Scientist: The target is PTS sugar transporter subunit IIA from Bacillota, with this sequence: MASPLVGDILPLSAVADEVFASGALGKGVAIQPSEGKVLAPANGTVSVLFPTGHAVGITTDTRVELLIHIGLDTVNLDGRGYTSHVEKGKKVSAGDLLVEFDIATINDAGYDTITPVIVTNTDNFTDVLTTTEPVVARNDYLFTIVK

The starting minibinder is: MSKEEKVALLDRAMKRNKREIYRAMRAGDTEGVEERFFFQKALLKRYADVMGLPHDFTEEEILNR

Predicted complex (target, then binder):
Amino acid sequence: MASPLVGDILPLSAVADEVFASGALGKGVAIQPSEGKVLAPANGTVSVLFPTGHAVGITTDTRVELLIHIGLDTVNLDGRGYTSHVEKGKKVSAGDLLVEFDIATINDAGYDTITPVIVTNTDNFTDVLTTTEPVVARNDYLFTIVK
Amino acid sequence: MSKEEKVALLDRAMKRNKREIYRAMRAGDTEGVEERFFFQKALLKRYADVMGLPHDFTEEEILNR
Repeated sequence: MASPLVGDILPLSAVADEVFASGALGKGVAIQPSEGKVLAPANGTVSVLFPTGHAVGITTDTRVELLIHIGLDTVNLDGRGYTSHVEKGKKVSAGDLLVEFDIATINDAGYDTITPVIVTNTDNFTDVLTTTEPVVARNDYLFTIVK
Repeated sequence: MSKEEKVALLDRAMKRNKREIYRAMRAGDTEGVEERFFFQKALLKRYADVMGLPHDFTEEEILNR
């Protein structure tokens, strides 16, 4: 499963919001993005999209449920710095652009762009294995789902 | 992680996030309430999966867990 973002990989425990940091929402990683784009990690359907564009969820054709939450407390930006290119229910292919965000605009407003990427249905699988690499580039693998 | 450890983790997370729901409600933060409800539903769904329970919870049931 490819990474939806490009940047530095951090453990979820480093995220400054307990809902993500505790692992309670599922297994995953955080990405400190170097580029302001979120791409579809696999073929699937947009299952979650907040009107503000700061969070998007994909249910893959293989039934993996991913939540991608761009920044912390960024719901408070009311969509400033975000542009959605999809809507809930849209079918997508791997590599399709889901959301664009302006790192500078978000940072200038006082918000971090650190992005938790979480498999919310983690318990449906034997394991979710994350990459051991410190950085993820375009089209790099992020997760292996052990069924 | 054992079943018991997962249950304890989820129970703590649901309690914390419930407090955040009420905080957002008191502040009149409509979008924040919607986001925290989304998290609460996800946590409760995961809890139900671990416990072998059905997933058909109402908003009232979500807050009263």

Colleague: All the structures and changes in binding here are computed, not measured.

Scientist: Does L10N+E34K weaken binding?

Colleague: No, predicted binding looks unaffected. The binder's Leu10, in helix 1, rests against target Ala24, while Glu34, in helix 2, only grazes target Phe50. Neither replacement keeps a steady contact, so both interactions seem dispensable. The starting design remains the baseline.

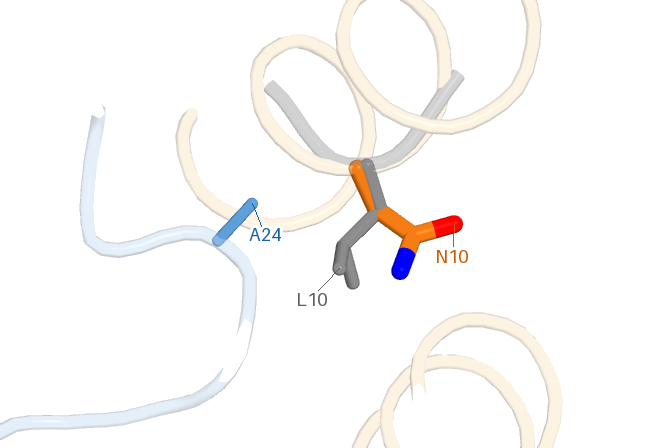
L10N near target Ala24, with the old side chain gray, the new one orange and target residues blue. Throughout, dashed lines are the polar contacts of just the one model drawn; a bond that most other predictions lack is treated as absent in the text.

Scientist: Would E35S likely compromise the binder's hold on the target?

Colleague: Yes, probably severely. Glu35, in helix 2, lies against target Phe50, His54, His69 and Val75, hydrogen bonding to both histidines. With serine, no reliable bound arrangement emerges. It is presumably too short to reach those partners.

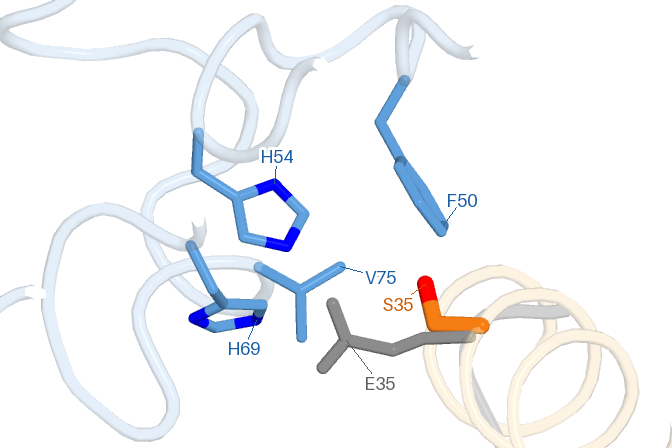
E35S laid onto the earlier design's pose, with target Phe50, His54, His69 and Val75.

Scientist: Does R16L+R36D make this a weaker binder?

Colleague: Yes, far weaker in the prediction. Arg16 in helix 1 leans on target Glu18, and Arg36 in helix 2 forms a salt bridge with target Asp17. The candidate cannot be placed with confidence. Removing positive charges and adding a negative one probably suits this acidic patch poorly, though the swaps' effects can't be separated.

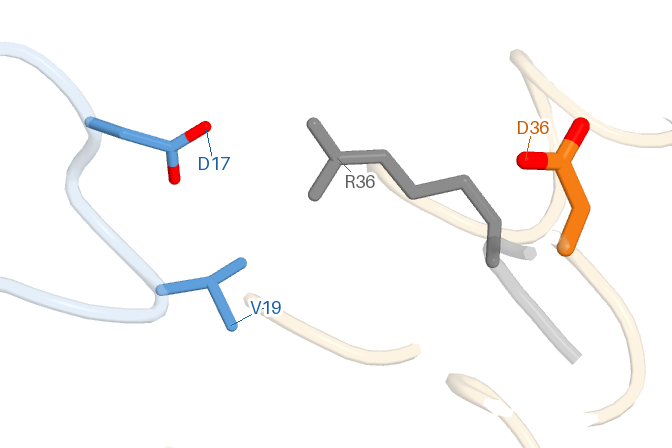
R36D with target Asp17 and Val19.

Scientist: Does F39Y weaken binding?

Colleague: Yes, predicted binding drops sharply. Phe39, in helix 2, nestles among target Val19, Phe20, Leu25 and His69. Tyrosine keeps the first two, loses Leu25 and hydrogen bonds to His69, while binder Asn17 picks up target Val19. The new bond may not repay the cost of putting a hydroxyl in a largely nonpolar pocket.

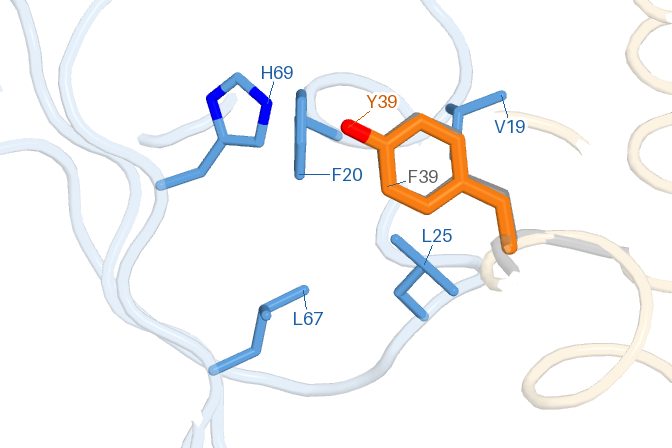
F39Y among target Val19, Phe20, Leu25, Leu67 and His69.

Scientist: Would K6E+E31D be likely to loosen the hold?

Colleague: Yes, it is expected to. Lys6 in helix 1 forms a salt bridge with target Asp123, whereas glutamate finds no steady partner. In helix 2, Glu31 skims target Val75, while aspartate settles against target Phe50 and Pro51. The binder shifts, with helix 1 leaving target Ala24 and making new contacts at Asp17 and Glu18. The lost charge pair is a plausible cause, but either swap could contribute.

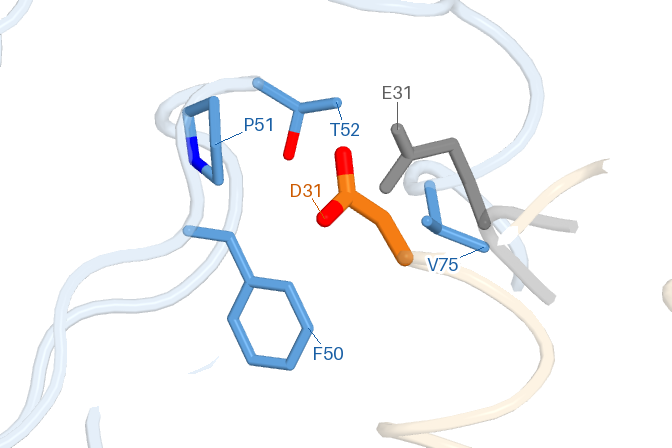
E31D with target Phe50, Pro51, Thr52 and Val75.

Scientist: Is the binder weaker with L9F+F39A?

Colleague: Yes, it is predicted to be much weaker, with no dependable placement on the target. Leu9 in helix 1 normally meets target Ser22 and Ala24, where phenylalanine might be too bulky. Alanine, meanwhile, would leave the pocket around binder Phe39 mostly empty.

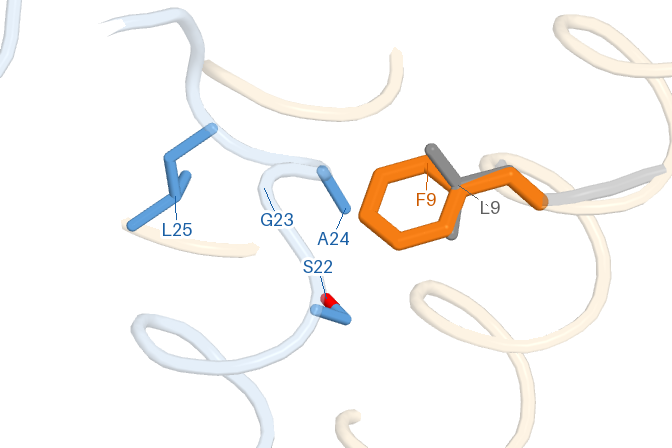
L9F laid onto the earlier design's pose, with target Ser22, Gly23, Ala24 and Leu25.

Scientist: Does R36Q+A42P weaken binding?

Colleague: Yes, computed binding falls steeply, and the bound arrangement is uncertain. Glutamine lacks the charge for the salt bridge to target Asp17. Binder Ala42 only brushes target Leu25, but it sits in helix 2, which proline could distort. Either might explain the loss.

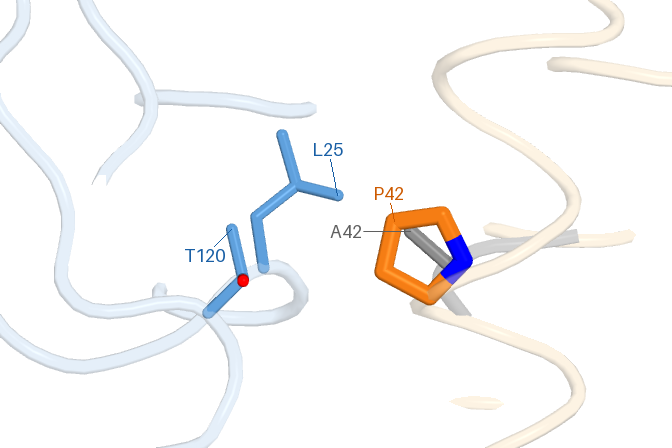
A42P with target Leu25 and Thr120.

Scientist: Would D29N+K45R likely compromise the hold?

Colleague: Unlikely; the hold is predicted to tighten. Asp29, in a binder loop, hardly reaches target Asn76, whereas asparagine hydrogen bonds to it. In helix 2, Arg45 preserves lysine's salt bridge with target Glu65. Target Val19 also trades its contact with binder Phe39 for one with binder Asn17. The new hydrogen bond may help, as may arginine's broader charged group. Both swaps carry forward into the baseline.

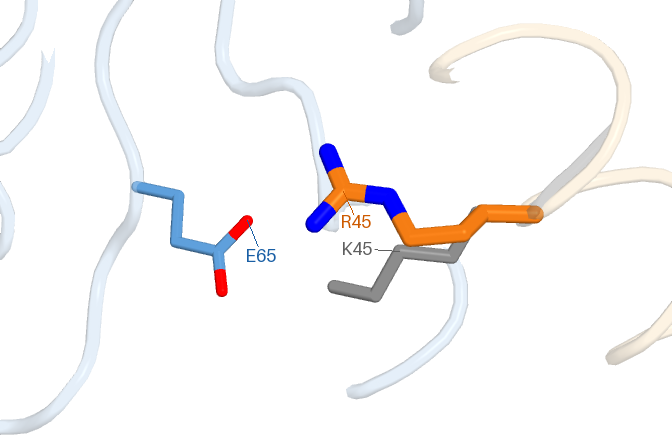
K45R with target Glu65.

Scientist: Does E31L make that baseline a weaker binder?

Colleague: No, a stronger one by prediction. Binder Glu31 has only glancing contact with target Pro51, Thr52 and Val75, while leucine fits against Thr52 and Asp78. Binder Phe39 also regains target Val19 from binder Asn17. Leucine probably improves the fit while removing a negative charge near an acidic target residue. It joins the baseline.

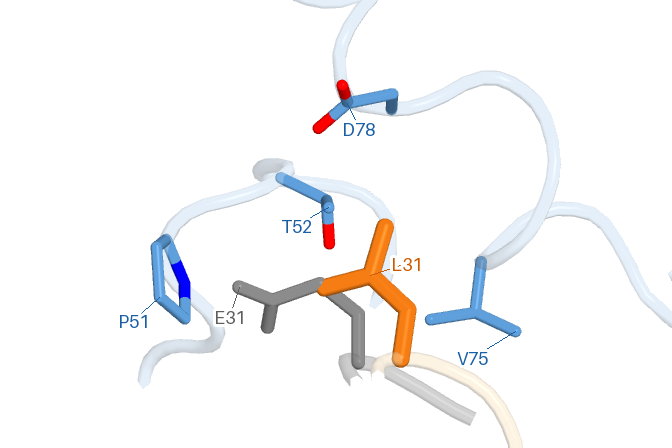
E31L with target Pro51, Thr52, Val75 and Asp78.

Scientist: On this baseline, does E35S weaken binding?

Colleague: Yes, the modelled binding is weaker. Serine gives up glutamate's bonds to target His54 and His69, instead touching Pro51 and hydrogen bonding to Thr52. The binder shifts, and helix 1 gains contacts, including a salt bridge from Arg12 to target Glu18, but loses the one from Lys6 to target Asp123. The new interactions apparently cannot replace the old, so Glu35 stays.

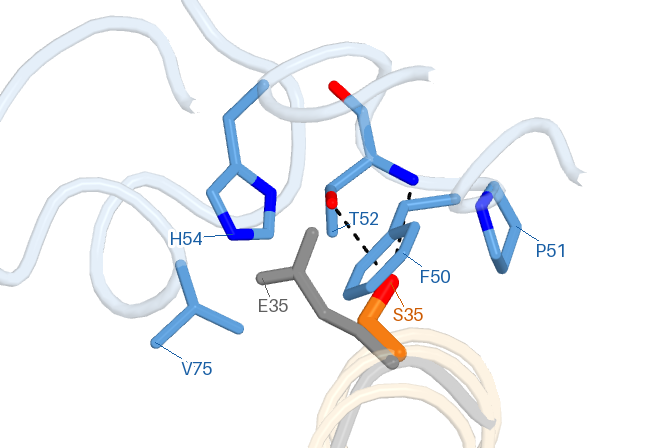
E35S with the old binder laid onto the new pose, showing target Phe50, Pro51, Thr52, His54 and Val75.

Scientist: Would E34R be likely to compromise the hold?

Colleague: Unlikely; the predicted hold stays about the same. Binder Glu34 has no lasting contact here, and arginine merely grazes target Phe50. Charge seems to matter little at this peripheral position, and the baseline is unchanged.

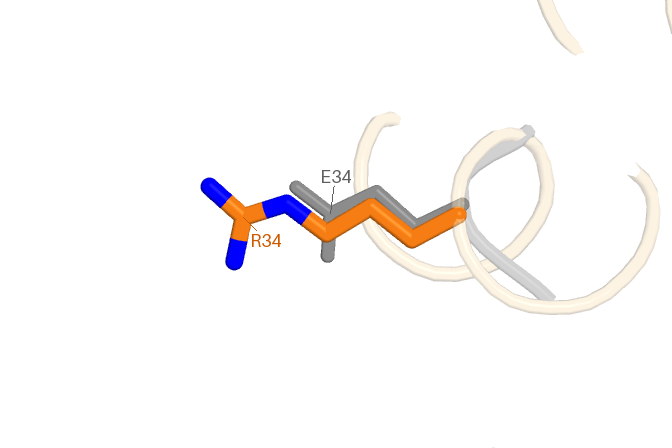
E34R, with no target residue close enough to be drawn.

Scientist: Does K6L+F39T make it a weaker binder?

Colleague: Yes, weaker as modelled. Leucine cannot form the salt bridge with target Asp123. Threonine touches target Leu25 but loses the ring's contacts with Val19, Phe20 and His69. Binder Leu43 picks up target Val19, while binder Leu9 and Arg46 lose packing against target Ser22 and Ala24, respectively. Both the missing charge and the underfilled pocket could matter.

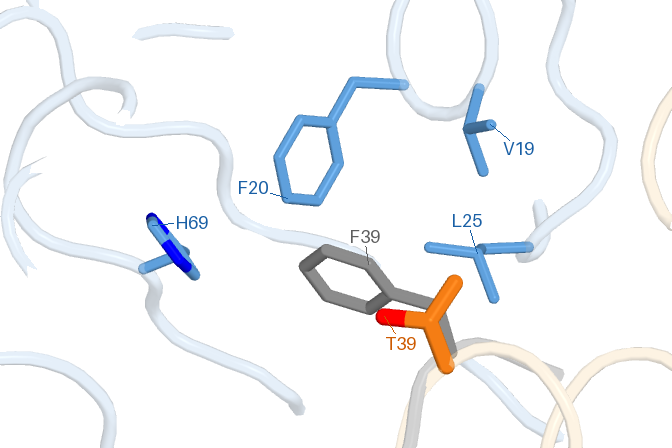
F39T with target Val19, Phe20, Leu25 and His69.

Scientist: Does E61D weaken binding?

Colleague: No, binding looks unaffected in the prediction. Position 61 lies in the binder's helix 3, where neither residue steadily contacts the target, and the charge is conserved. The swap isn't kept.

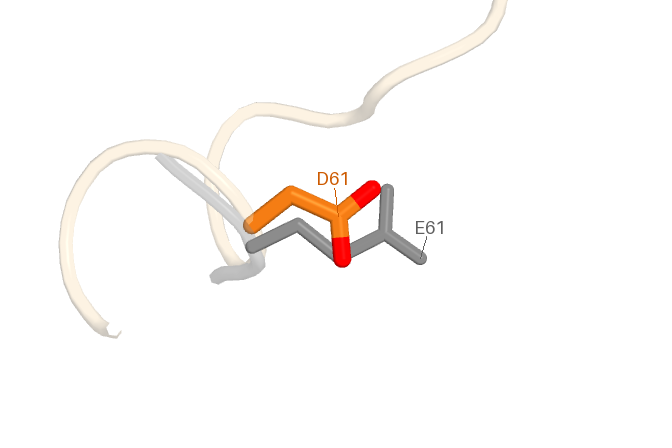
E61D, with no target residue near enough to show.

Scientist: Would K6Y+R46E likely undermine the hold?

Colleague: Yes, a large loss is predicted. Arg46, in helix 2, hydrogen bonds to the backbone of target Gly23 and Ala24 and pairs with Asp123. Glutamate still touches Ala24, but loses those bonds and brings a like charge near Asp123. Binder Tyr6 only skims target Ser22, Gly23 and Ala24, so both salt bridges to Asp123 are gone, and the binder shifts. Attraction has probably become repulsion, though neither swap is isolated.

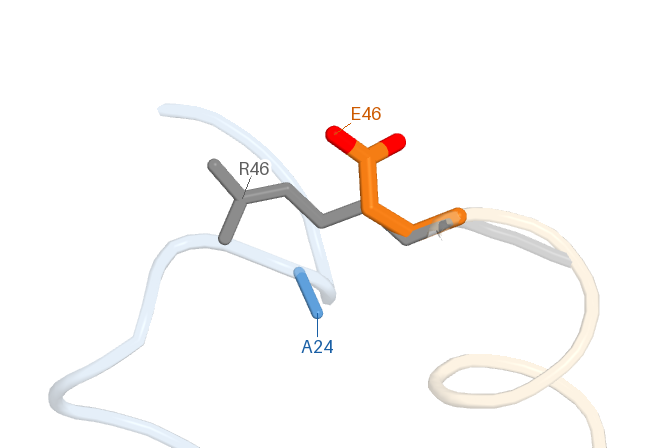
R46E with the old binder laid onto the new pose, showing target Ala24.

Scientist: Is it a weaker binder with M25K+F38E?

Colleague: Yes, it is expected to be far weaker. Position 25 in helix 1 makes no steady target contact before or after. Phe38 in helix 2 covers target Val48, Phe50 and Leu67, and glutamate retains only Phe50. A charge on that nonpolar patch is the likelier cause, although M25K could affect the binder's own fold.

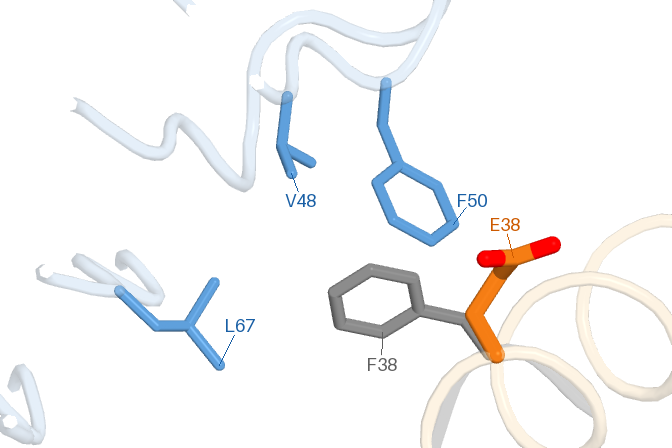
F38E with target Val48, Phe50 and Leu67.

Scientist: Does F39Y weaken binding on the current baseline?

Colleague: Yes, it is predicted to. Tyrosine again lies against target Val19 and Phe20 and hydrogen bonds to His69, while binder Glu35 loses its packing against that histidine. The hydroxyl seems poorly accommodated here too, so Phe39 stays.

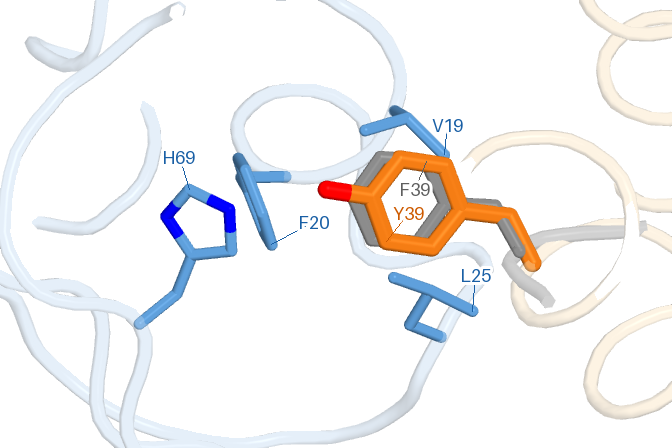
F39Y with target Val19, Phe20, Leu25 and His69.

Scientist: Which candidate is best overall?

Colleague: The one carrying D29N+E31L+K45R, which is predicted to bind far better than the start and has a confidently modelled interface. Its sequence is: MSKEEKVALLDRAMKRNKREIYRAMRAGNTLGVEERFFFQKALLRRYADVMGLPHDFTEEEILNR

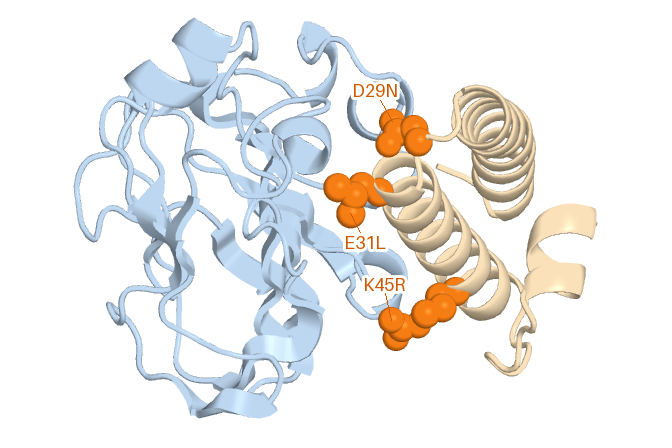
The whole final complex, with the target pale blue, the binder pale orange and side chains that differ from the start as orange spheres.

Scientist: What does this target want from a binder?

Colleague: The predictions favor an interface built on helix 2. Binder Glu35 reaches target His54 and His69, Phe38 covers the target's Val48, Phe50 and Leu67, and Phe39 fills the pocket by target Val19 and Phe20. Around that core, they favor positive binder residues facing target acids: Lys6 and Arg46 at Asp123, Arg36 at Asp17, and Arg45 at Glu65. At the edge, they favor a nonpolar leucine at binder position 31 and, alongside Arg45, an asparagine at 29 that bonds to target Asn76. Binder positions 10, 34 and 61 tolerate the swaps tried.

The predictions argue against shortening Glu35 to serine or adding a hydroxyl to Phe39. Less directly, since those swaps come in pairs, they also disfavor shrinking Phe39, charging position 38, putting proline in helix 2, and removing or reversing the positive charges that face the target's acids.